# Substitutions on a two-helix minibinder against a DsbA-like thioredoxin domain

The target is a DsbA-like thioredoxin domain-containing protein from Bacillales. The site poses a mixed chemical problem: a helix carrying both acidic and basic side chains lies beside a strand, and nearby loops border an apolar pocket. A binder must pair charges on the helix, satisfy polar groups along the strand and bury greasy surface near the loops, all with one small scaffold. The starting binder has 67 residues, in two helices joined by a loop. Both the structures and the binding outcomes described here are computational estimates from predicted interfaces; none has been measured.

Target sequence: MTEENHKLVIYSDFICPFCYIGKVNAERIQEQNPGMEIEWREFELHPEGQPDASGAYMAQALENVKMLAKEYNIDMKPEVLTEVTSDSRKALVGFEYAKEQGKPEEYREQVFHAYWVEGKDISEDDVLREIAETVGLSPDGLLAAIQNDTYNTELRKSIRGAYDAGITGVPTYVYGDYKTVGAQPVSTLQRMIDAQKEKDMLESDPTGLSCGPEGC

Starting binder sequence: MRRRRRLRRYLRLLEEMMRDYEEAFPKGRGFFFRGDANEEDTEKAIREQLEEFENEFREEEEALRAL

Co-folded model of the target and the binder:
């Protein structure tokens, strides 16, 4: 059916606190829209390495994380933003391996959990081994994949796709023709879904006339 | 009648979404940029999305008046 063809596409990076908040709200919106699929697309905030921590900018970001986590009732450790290494490259390459192994969702969930709930450094090989063990992936397989050109090439393709789509920040939600940037409340996500549904219905019957057997 | 009602509901949803974007726009950010992008680039993208909503709103409002 036209009004139920769309997925919720989410561009996301593991080291973004607002992406964790956005993940929780996306899962909530999926519960409200049975049968809706979520497609997660990789994004890398720091392709040139961990940025300098600007005191004022990062202090404001930390306060925004705390405010949104409280507002949306999300259990996380906001202080990870400033206290733990912000390097997602290995985890992102590992996601390509997890997809190939048929465990993309389990891996993604566990990486986010390890970083934002447990405060573990997802750039460390030991942490990545623990994540693999938890989700039923080979730890040696995951670590080998992170060094492998094939998975690194797949990650670069995904990131280029985000750039070509005009994605400059995360999280970014796309539903049909509608795009919104930033961790959005469930009500805003529902409005995007509802708006696309109305648009589809208007386009499927643009004049209000029913199609007859002879004419469509 | 049915198409008129659907258009009115759609216009209301567009208006509410524009309001959501406007409220998010001045409050700081629930997002981070790619390392070579900056806040002004993202603000520009948000403004462009609002302009697209406004253009679509005007088009559908004109369609409603023609019914």
């Amino acid at each position: 059916m036209t009004e139920e063809n769309h997925k919720l596409v989410i561009y996301s990076d593991f080291i973004c606190p607002f992406c964790y908040i956005g993940k929780v709200n996306a899962e909530r919106i999926q519960e409200q829209n049975p049968g809706m699929e979520i497609e997660w697309r990789e994004f890398e905030l720091h392709p040139e390495g961990q940025p300098d921590a600007s005191g004022a900018y990062m202090a404001q970001a930390l306060e925004n994380v705390k405010m949104l986590a409280k507002e949306y009732n999300i259990d996380m450790k906001p202080e990870v933003l400033t206290e733990v290494t912000s390097d997602s490259r290995k985890a992102l390459v590992g996601f390509e391996y997890a997809k190939e192994q048929g465990k993309p969702e389990e891996y993604r969930e566990q990486v986010f959990h390890a970083y934002w709930v447990e405060g573990k450094d997802i750039s460390e090989d030991d942490v990545l081994r623990e994540i693999a063990e938890t989700v039923g992936l080979s730890p040696d397989g995951l670590l080998a994949a992170i060094q492998n050109d094939t998975y690194n090439t797949e990650l670069r393709k995904s990131i280029r796709g985000a750039y070509d789509a005009g994605i400059t920040g995360v999280p970014t939600y796309v539903y049909g023709d509608y795009k919104t940037v930033g961790a959005q409340p469930v009500s805003t996500l529902q409005r995007m879904i509802d708006a696309q549904k109305e648009k589809d219905m208007l386009e499927s019957d643009p004049t209000g006339l029913s199609c007859g057997p002879e004419g469509c | 009648m049915r198409r008129r009602r659907r258009l009115r509901r759609y216009l209301r949803l567009l208006e509410e979404m524009m309001r959501d974007y406007e409220e998010a726009f001045p409050k700081g950010r629930g997002f981070f940029f790619r390392g070579d992008a900056n806040e002004e680039d993202t603000e520009k993208a948000i403004r462009e999305q609002l302009e697209e909503f406004e253009n679509e709103f005007r088009e559908e409002e004109e369609a409603l008046r023609a019914l």

Each step below is compared with the current lead, which at first is the starting binder.

## R to M at position 29, F to Y at position 33

Shown here is the binder carrying both loop substitutions, which is predicted to fall far short of the current lead. In the lead, the binder's R29 only grazes the target's N64, and F33 lies lightly against L45, Y57, T168 and G169. The variant's pose is too uncertain to supply trustworthy new contacts. Such light contacts do not explain so large a drop, and the two changes cannot be separated. The lead is unchanged.

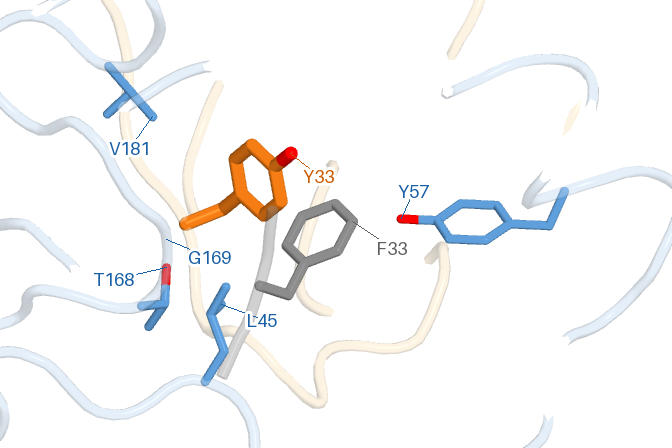
F to Y at position 33, laid onto the earlier design's pose, near target residues L45, Y57, T168, G169 and V181; the old side chain is gray, the new one orange and the target's residues blue. Each close-up shows one of several predicted models, with close polar atoms joined by dashes; some don't hold up in repeat predictions, and the text doesn't count them.

## E to Y at position 60

This single substitution in the second helix was evaluated for its effect on binding, and the computed call is favorable. E60 has no steady partner on the target. Y60 lies against the target's K199 and L202 and hydrogen-bonds to E203, while the binder's M1 gains contact with C211. A plausible reason is that tyrosine brings both an aromatic surface and a hydroxyl to a place where glutamate was idle. Y60 is carried forward in the new lead.

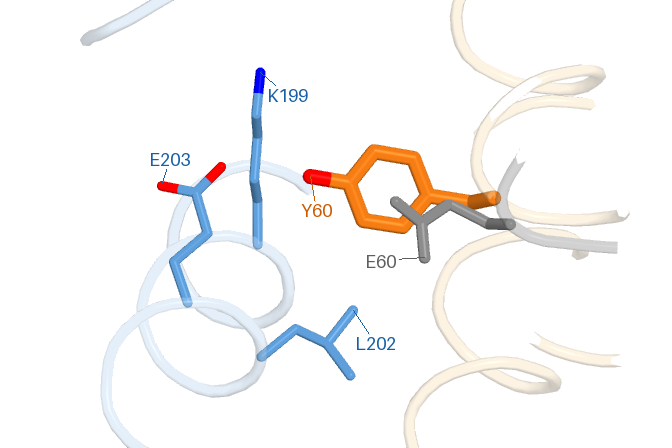
E to Y at position 60, with target residues K199, L202 and E203.

## R to A at position 9, L to A at position 13

Assessed together, these first-helix substitutions give a binder predicted to underperform the current lead. R9 forms a salt bridge with the target's E198 and rests against it; A9 merely grazes it. L13 covers R191, D194 and A195, whereas A13 keeps only A195. Elsewhere, R6 loses its salt bridge with E198, D20 its packing against T188, and M1 its contact with C211. The likely cause is that alanine is too small to cover what the longer side chains covered, though the pair does not show which loss matters more. The lead stands.

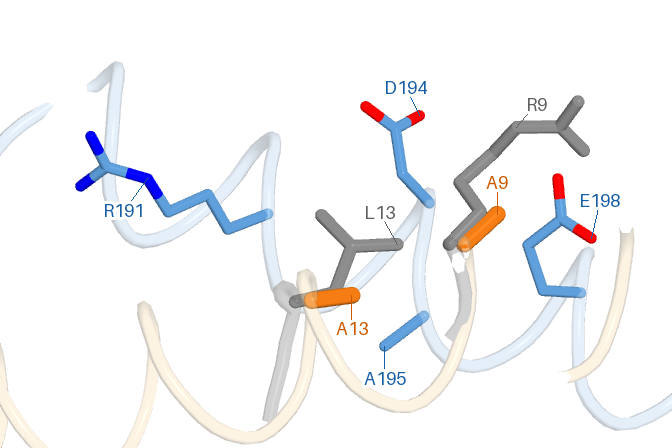
L to A at position 13 and R to A at position 9, with target residues R191, D194, A195 and E198.

## D to L at position 20, F to I at position 31

The affinity of the variant with L20 and I31 probably sinks far below that of the current lead. D20, in the first helix, hydrogen-bonds to the target's T188 and forms a salt bridge with R191. F31, in the loop, sits against V181 and G182. No dependable pose emerges for the variant, so its new contacts are unknown. Leucine can neither hydrogen-bond through its side chain nor pair with R191's charge, which may account for part of the loss; the share due to I31 is unresolved. The lead does not change.

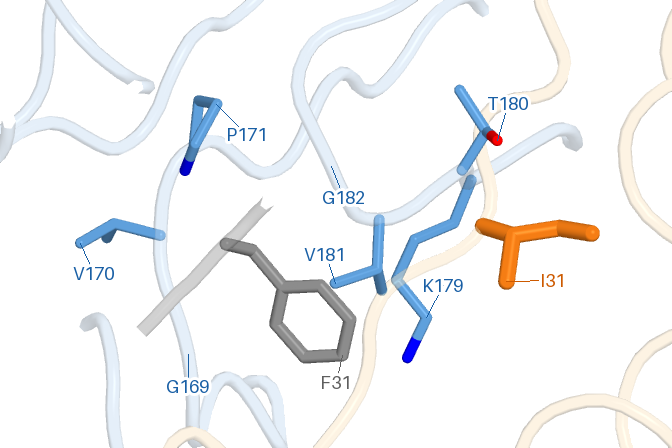
F to I at position 31, laid onto the earlier design's pose, near target residues G169, V170, P171, K179, T180, V181 and G182.

## D to Q at position 20, G to W at position 35

For the substitution set Q20 and W35, the predicted standing against the current lead is far below it. The aspartate at 20 again gives up its place beside T188 and R191, this time to a side chain that is polar but uncharged. G35 makes a backbone-to-backbone hydrogen bond with the target's L45. The variant's modelled pose is again unreliable. Loss of the negative charge facing R191 would fit both D20 variants, but the bulky tryptophan could equally be to blame here. The lead is retained.

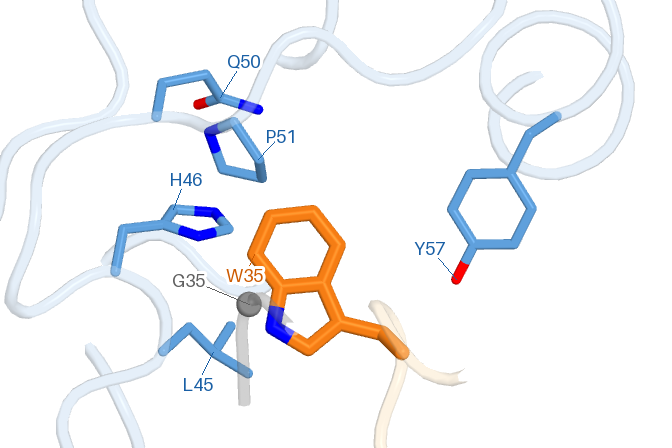
G to W at position 35, laid onto the earlier design's pose, near target residues L45, H46, Q50, P51 and Y57.

## R to P at position 3, L to Q at position 13

The variant with P3 and Q13 is predicted to lose affinity, and by a large margin. R3 hydrogen-bonds to the backbone of the target's L202, D205 and P206 and lies along L202, P206 and G208; P3 keeps only G208. Q13 still meets D194 and A195 but gives up R191. M1 also loses C211. Proline's side chain cannot hydrogen-bond, a likely contributor, although the glutamine may add to the damage. The lead remains as it was.

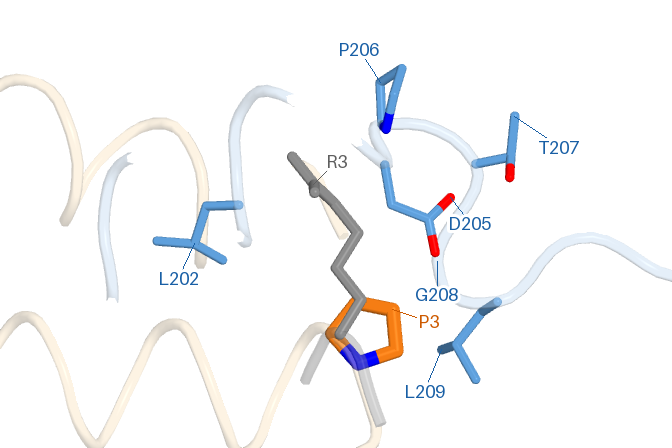
R to P at position 3, with target residues L202, D205, P206, T207, G208 and L209.

## R to H at position 9, F to Q at position 33

Shown here is the binder carrying H9 and Q33, which is predicted to match the current lead. H9 gives up the salt bridge with the target's E198 but still rests against it. F33 sits on T168 and G169; Q33 makes only slight contact with them and with L45. F32 gains C16, while M1 loses C211. Keeping some cover over E198 may be enough at position 9. Since Q33 is tolerated in this pair, polarity at 33 alone does not obviously explain the first step's result. The lead is not replaced.

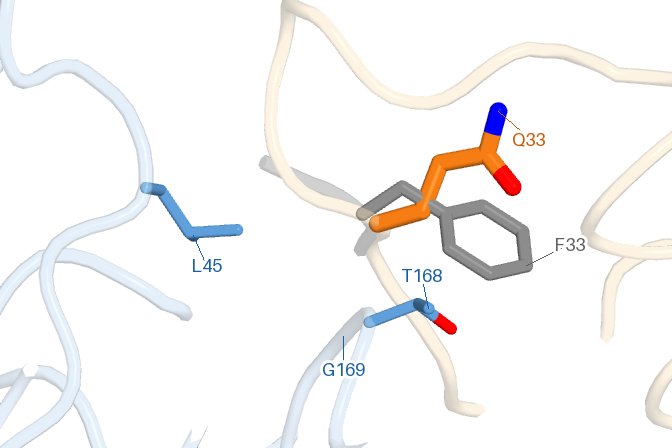
F to Q at position 33, with target residues L45, T168 and G169.

## M to I at position 17, R to M at position 34

This pair was evaluated for its effect on binding, and the computed call is favorable. The whole pose shifts. R34 had contacted the target's F43 and Y163, with a hydrogen bond to Y163 and a backbone pairing with T168. M34 instead enters the apolar pocket of C16, P17, F18, L45 and L81, and its backbone pairs with V170. I17 keeps R191 but loses Y178 and M192. F53 gains T180, whereas M1 loses C211, D20 its packing on T188, and G30 its backbone bond with A183. Methionine's apolar side chain suits such a pocket better than a charged one, a probable reason for the gain, although I17 arrives with it. Both substitutions enter the new lead.

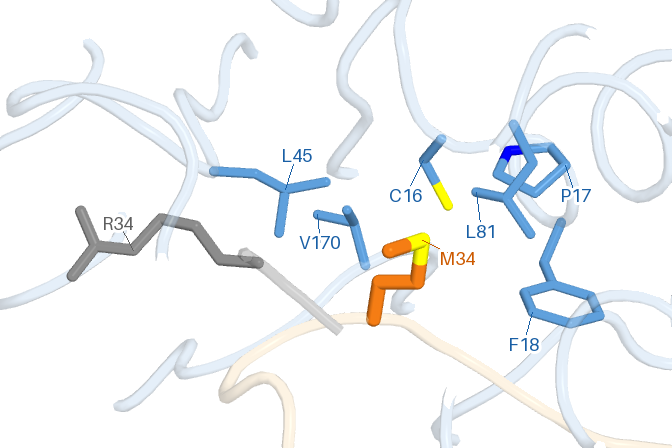
R to M at position 34, with the old binder laid onto the new pose, near target residues C16, P17, F18, L45, L81 and V170.

## A to K at position 37, N to S at position 38

Assessed together, these loop substitutions give a binder predicted to perform like the current lead. A37 touches the target's A53; K37 reaches Y163 and T168 in a shifted pose. Position 38 has no steady contact before or after. R9 gains a salt bridge with D194, I17 regains Y178 and D20 regains its packing on T188, but Y10 and L14 lose Y178 and E16 loses its salt bridge with R191. The gains and losses may simply offset one another. The lead is kept.

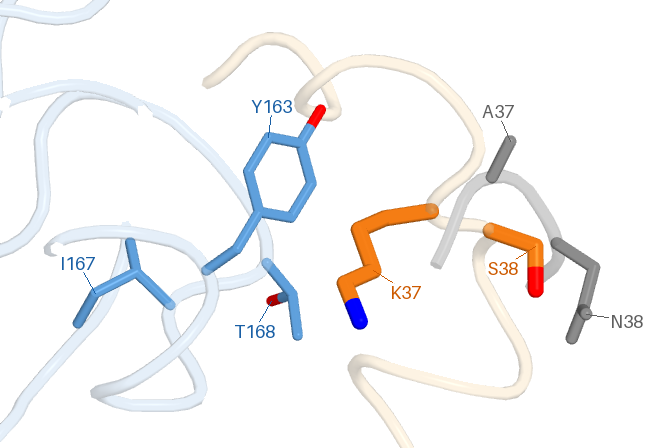
A to K at position 37 and N to S at position 38, with the old binder laid onto the new pose, near target residues Y163, I167 and T168.

## L to Y at position 13, F to M at position 31

The affinity of the variant with Y13 and M31 probably sinks below that of the current lead. Y13 contacts the target's D194, A195 and E198 but gives up R191. F31 rests on Q184, while M31 has only faint contact with F18 and G182. Y21 gains a hydrogen bond to T180, and F53 loses its packing there. Tyrosine may be too large or too polar for the place leucine fills, but M31 could share the blame. The lead is unaltered.

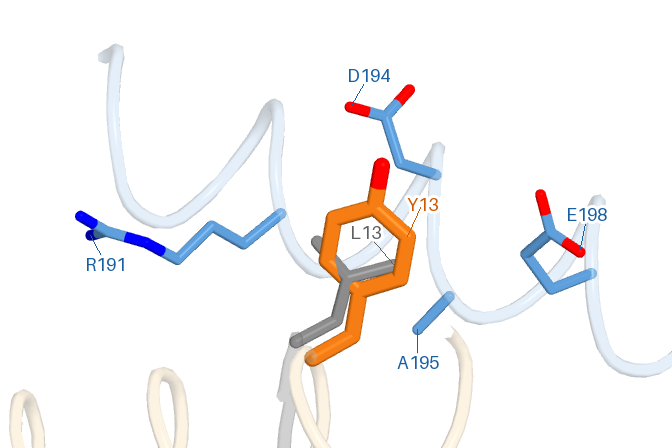
L to Y at position 13, with target residues R191, D194, A195 and E198.

## Y to L at position 10, F to Y at position 53

For the substitution set L10 and Y53, the predicted standing is above the current lead. Y10 hydrogen-bonds to the target's Y178 and also touches A195, E198, K199 and L202; L10 retains only A195 and E198. Y53 keeps F53's packing on Y178 and T180 and adds a hydrogen bond to the backbone of K179. The binder's E56 now packs against Y178 and hydrogen-bonds to it. The hydroxyl added at 53 offers a reasonable explanation, but the pair leaves L10's own effect unknown. Both substitutions are carried forward.

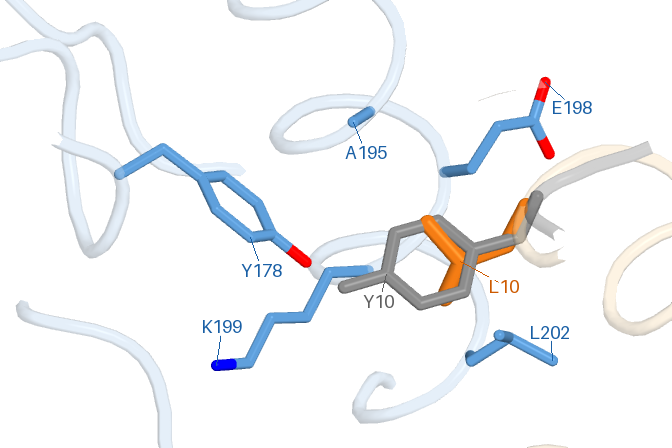
Y to L at position 10, with target residues Y178, A195, E198, K199 and L202.

## F to Y at position 32

The variant with Y32 is predicted to keep its affinity, level with the current lead. F32 touches the target's F18, Y57, G169 and V170 only lightly. Y32 lies more firmly against G169, V170, V181 and G182, and Y21 also gains V181. The contacts do not explain why this brings no predicted benefit. The lead is unchanged.

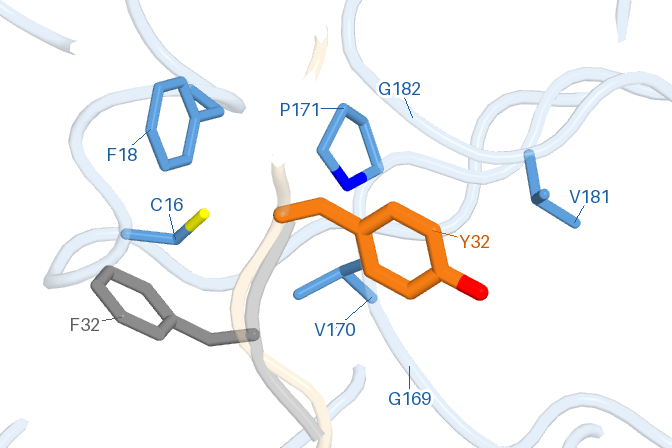
F to Y at position 32, with target residues C16, F18, G169, V170, P171, V181 and G182.

## A to F at position 24, A to R at position 66

Shown here is the binder carrying F24 and R66, which is predicted to match the current lead. Neither position, one in each helix, has a steady target contact before or after. The only listed gain is Y21 against the target's V181. Side chains that do not meet the target would be expected to matter little. The lead carries on.

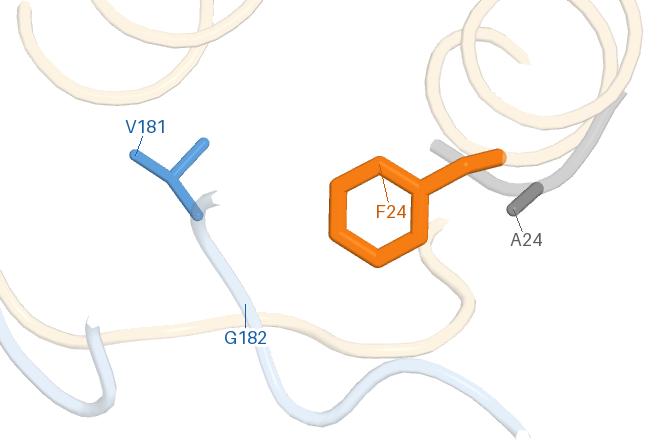
A to F at position 24, with target residues V181 and G182.

## A to P at position 37

This loop substitution was evaluated for its effect on binding, and the computed call is neutral. A37 just reaches the target's Y57, while P37 rests on both A53 and Y57. R3 gains L209, Y21 gains V181 and M34 gains Y163. The added apolar contact at 37 is probably too small to shift the prediction. The lead stays in place.

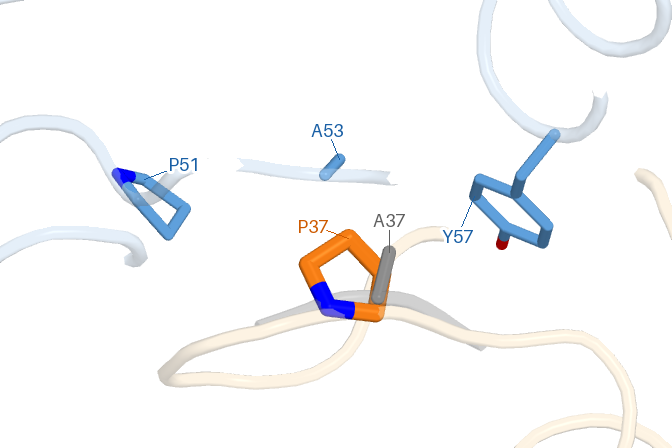
A to P at position 37, with target residues P51, A53 and Y57.

## L to R at position 7, Y to I at position 21

Assessed together, these first-helix substitutions give a binder predicted to underperform the current lead by a wide margin. L7 rests on the target's L202, which R7 scarcely meets. Y21 packs against T180 and hydrogen-bonds to the backbone of V181; I21 has no steady contact. Q49 loses its packing and hydrogen bond at K179, and Y53 loses Y178. Small gains by R3 at D205, M34 at Y163 and T42 at Y57 do not compensate. Isoleucine cannot replace tyrosine's hydrogen bond, a likely part of the loss, though R7 may contribute. The lead is not displaced.

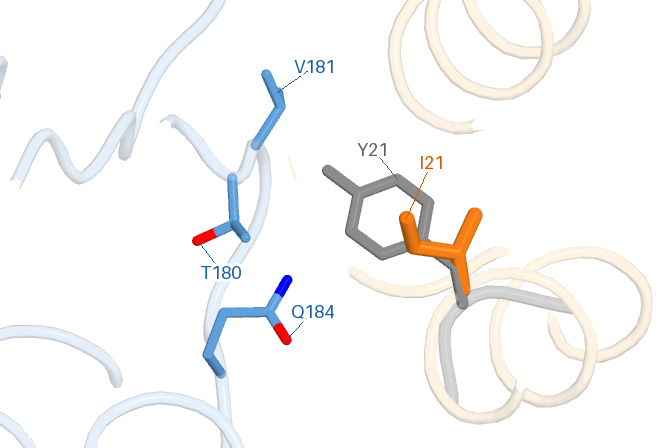
Y to I at position 21, with target residues T180, V181 and Q184.

## The resulting design

The overall best design carries Y60, I17, M34, L10 and Y53, and is predicted to bind far better than the starting binder.

Final binder sequence: MRRRRRLRRLLRLLEEIMRDYEEAFPKGRGFFFMGDANEEDTEKAIREQLEEYENEFREYEEALRAL

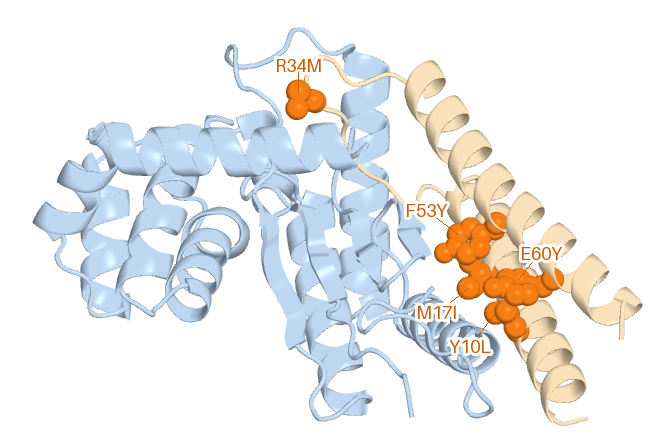
The whole final complex, with the target in pale blue, the binder in pale orange and the side chains that differ from the start as orange spheres.

## What this target wants from a binder

The predictions favor a first helix that matches the target's charged helix. R3 serves the backbone at L202, R6 and R9 face E198, and E16 and D20 face R191. An acid at 20 looks especially valuable, since leucine and glutamine both appear in heavily losing pairs. Position 9 is more forgiving: histidine is tolerated, while alanine appears in a losing pair.

Between these charges, the predictions favor leucine at 7 and 13. Alanine, glutamine and tyrosine at 13 all appear in losing pairs, so a mid-sized apolar side chain seems to fit best, though no variant tests 13 alone.

Along the strand, tyrosines at 21 and 53 combine aromatic packing with hydrogen bonds to the target's backbone, supported by Q49 and E56. At 60, tyrosine is favored over glutamate, the one improvement here that rests on a single substitution. In the loop, an apolar side chain at 34 appears to suit the pocket around C16, F18 and L45, although it was tried only alongside I17.

The predictions advise against removing the acid at 20, the arginine at 3 or the tyrosine at 21, and against placing a charge at 7, with the caution that each was changed in company. Positions 24, 37, 38 and 66 seem to offer little either way, and tyrosine at 32 is neutral.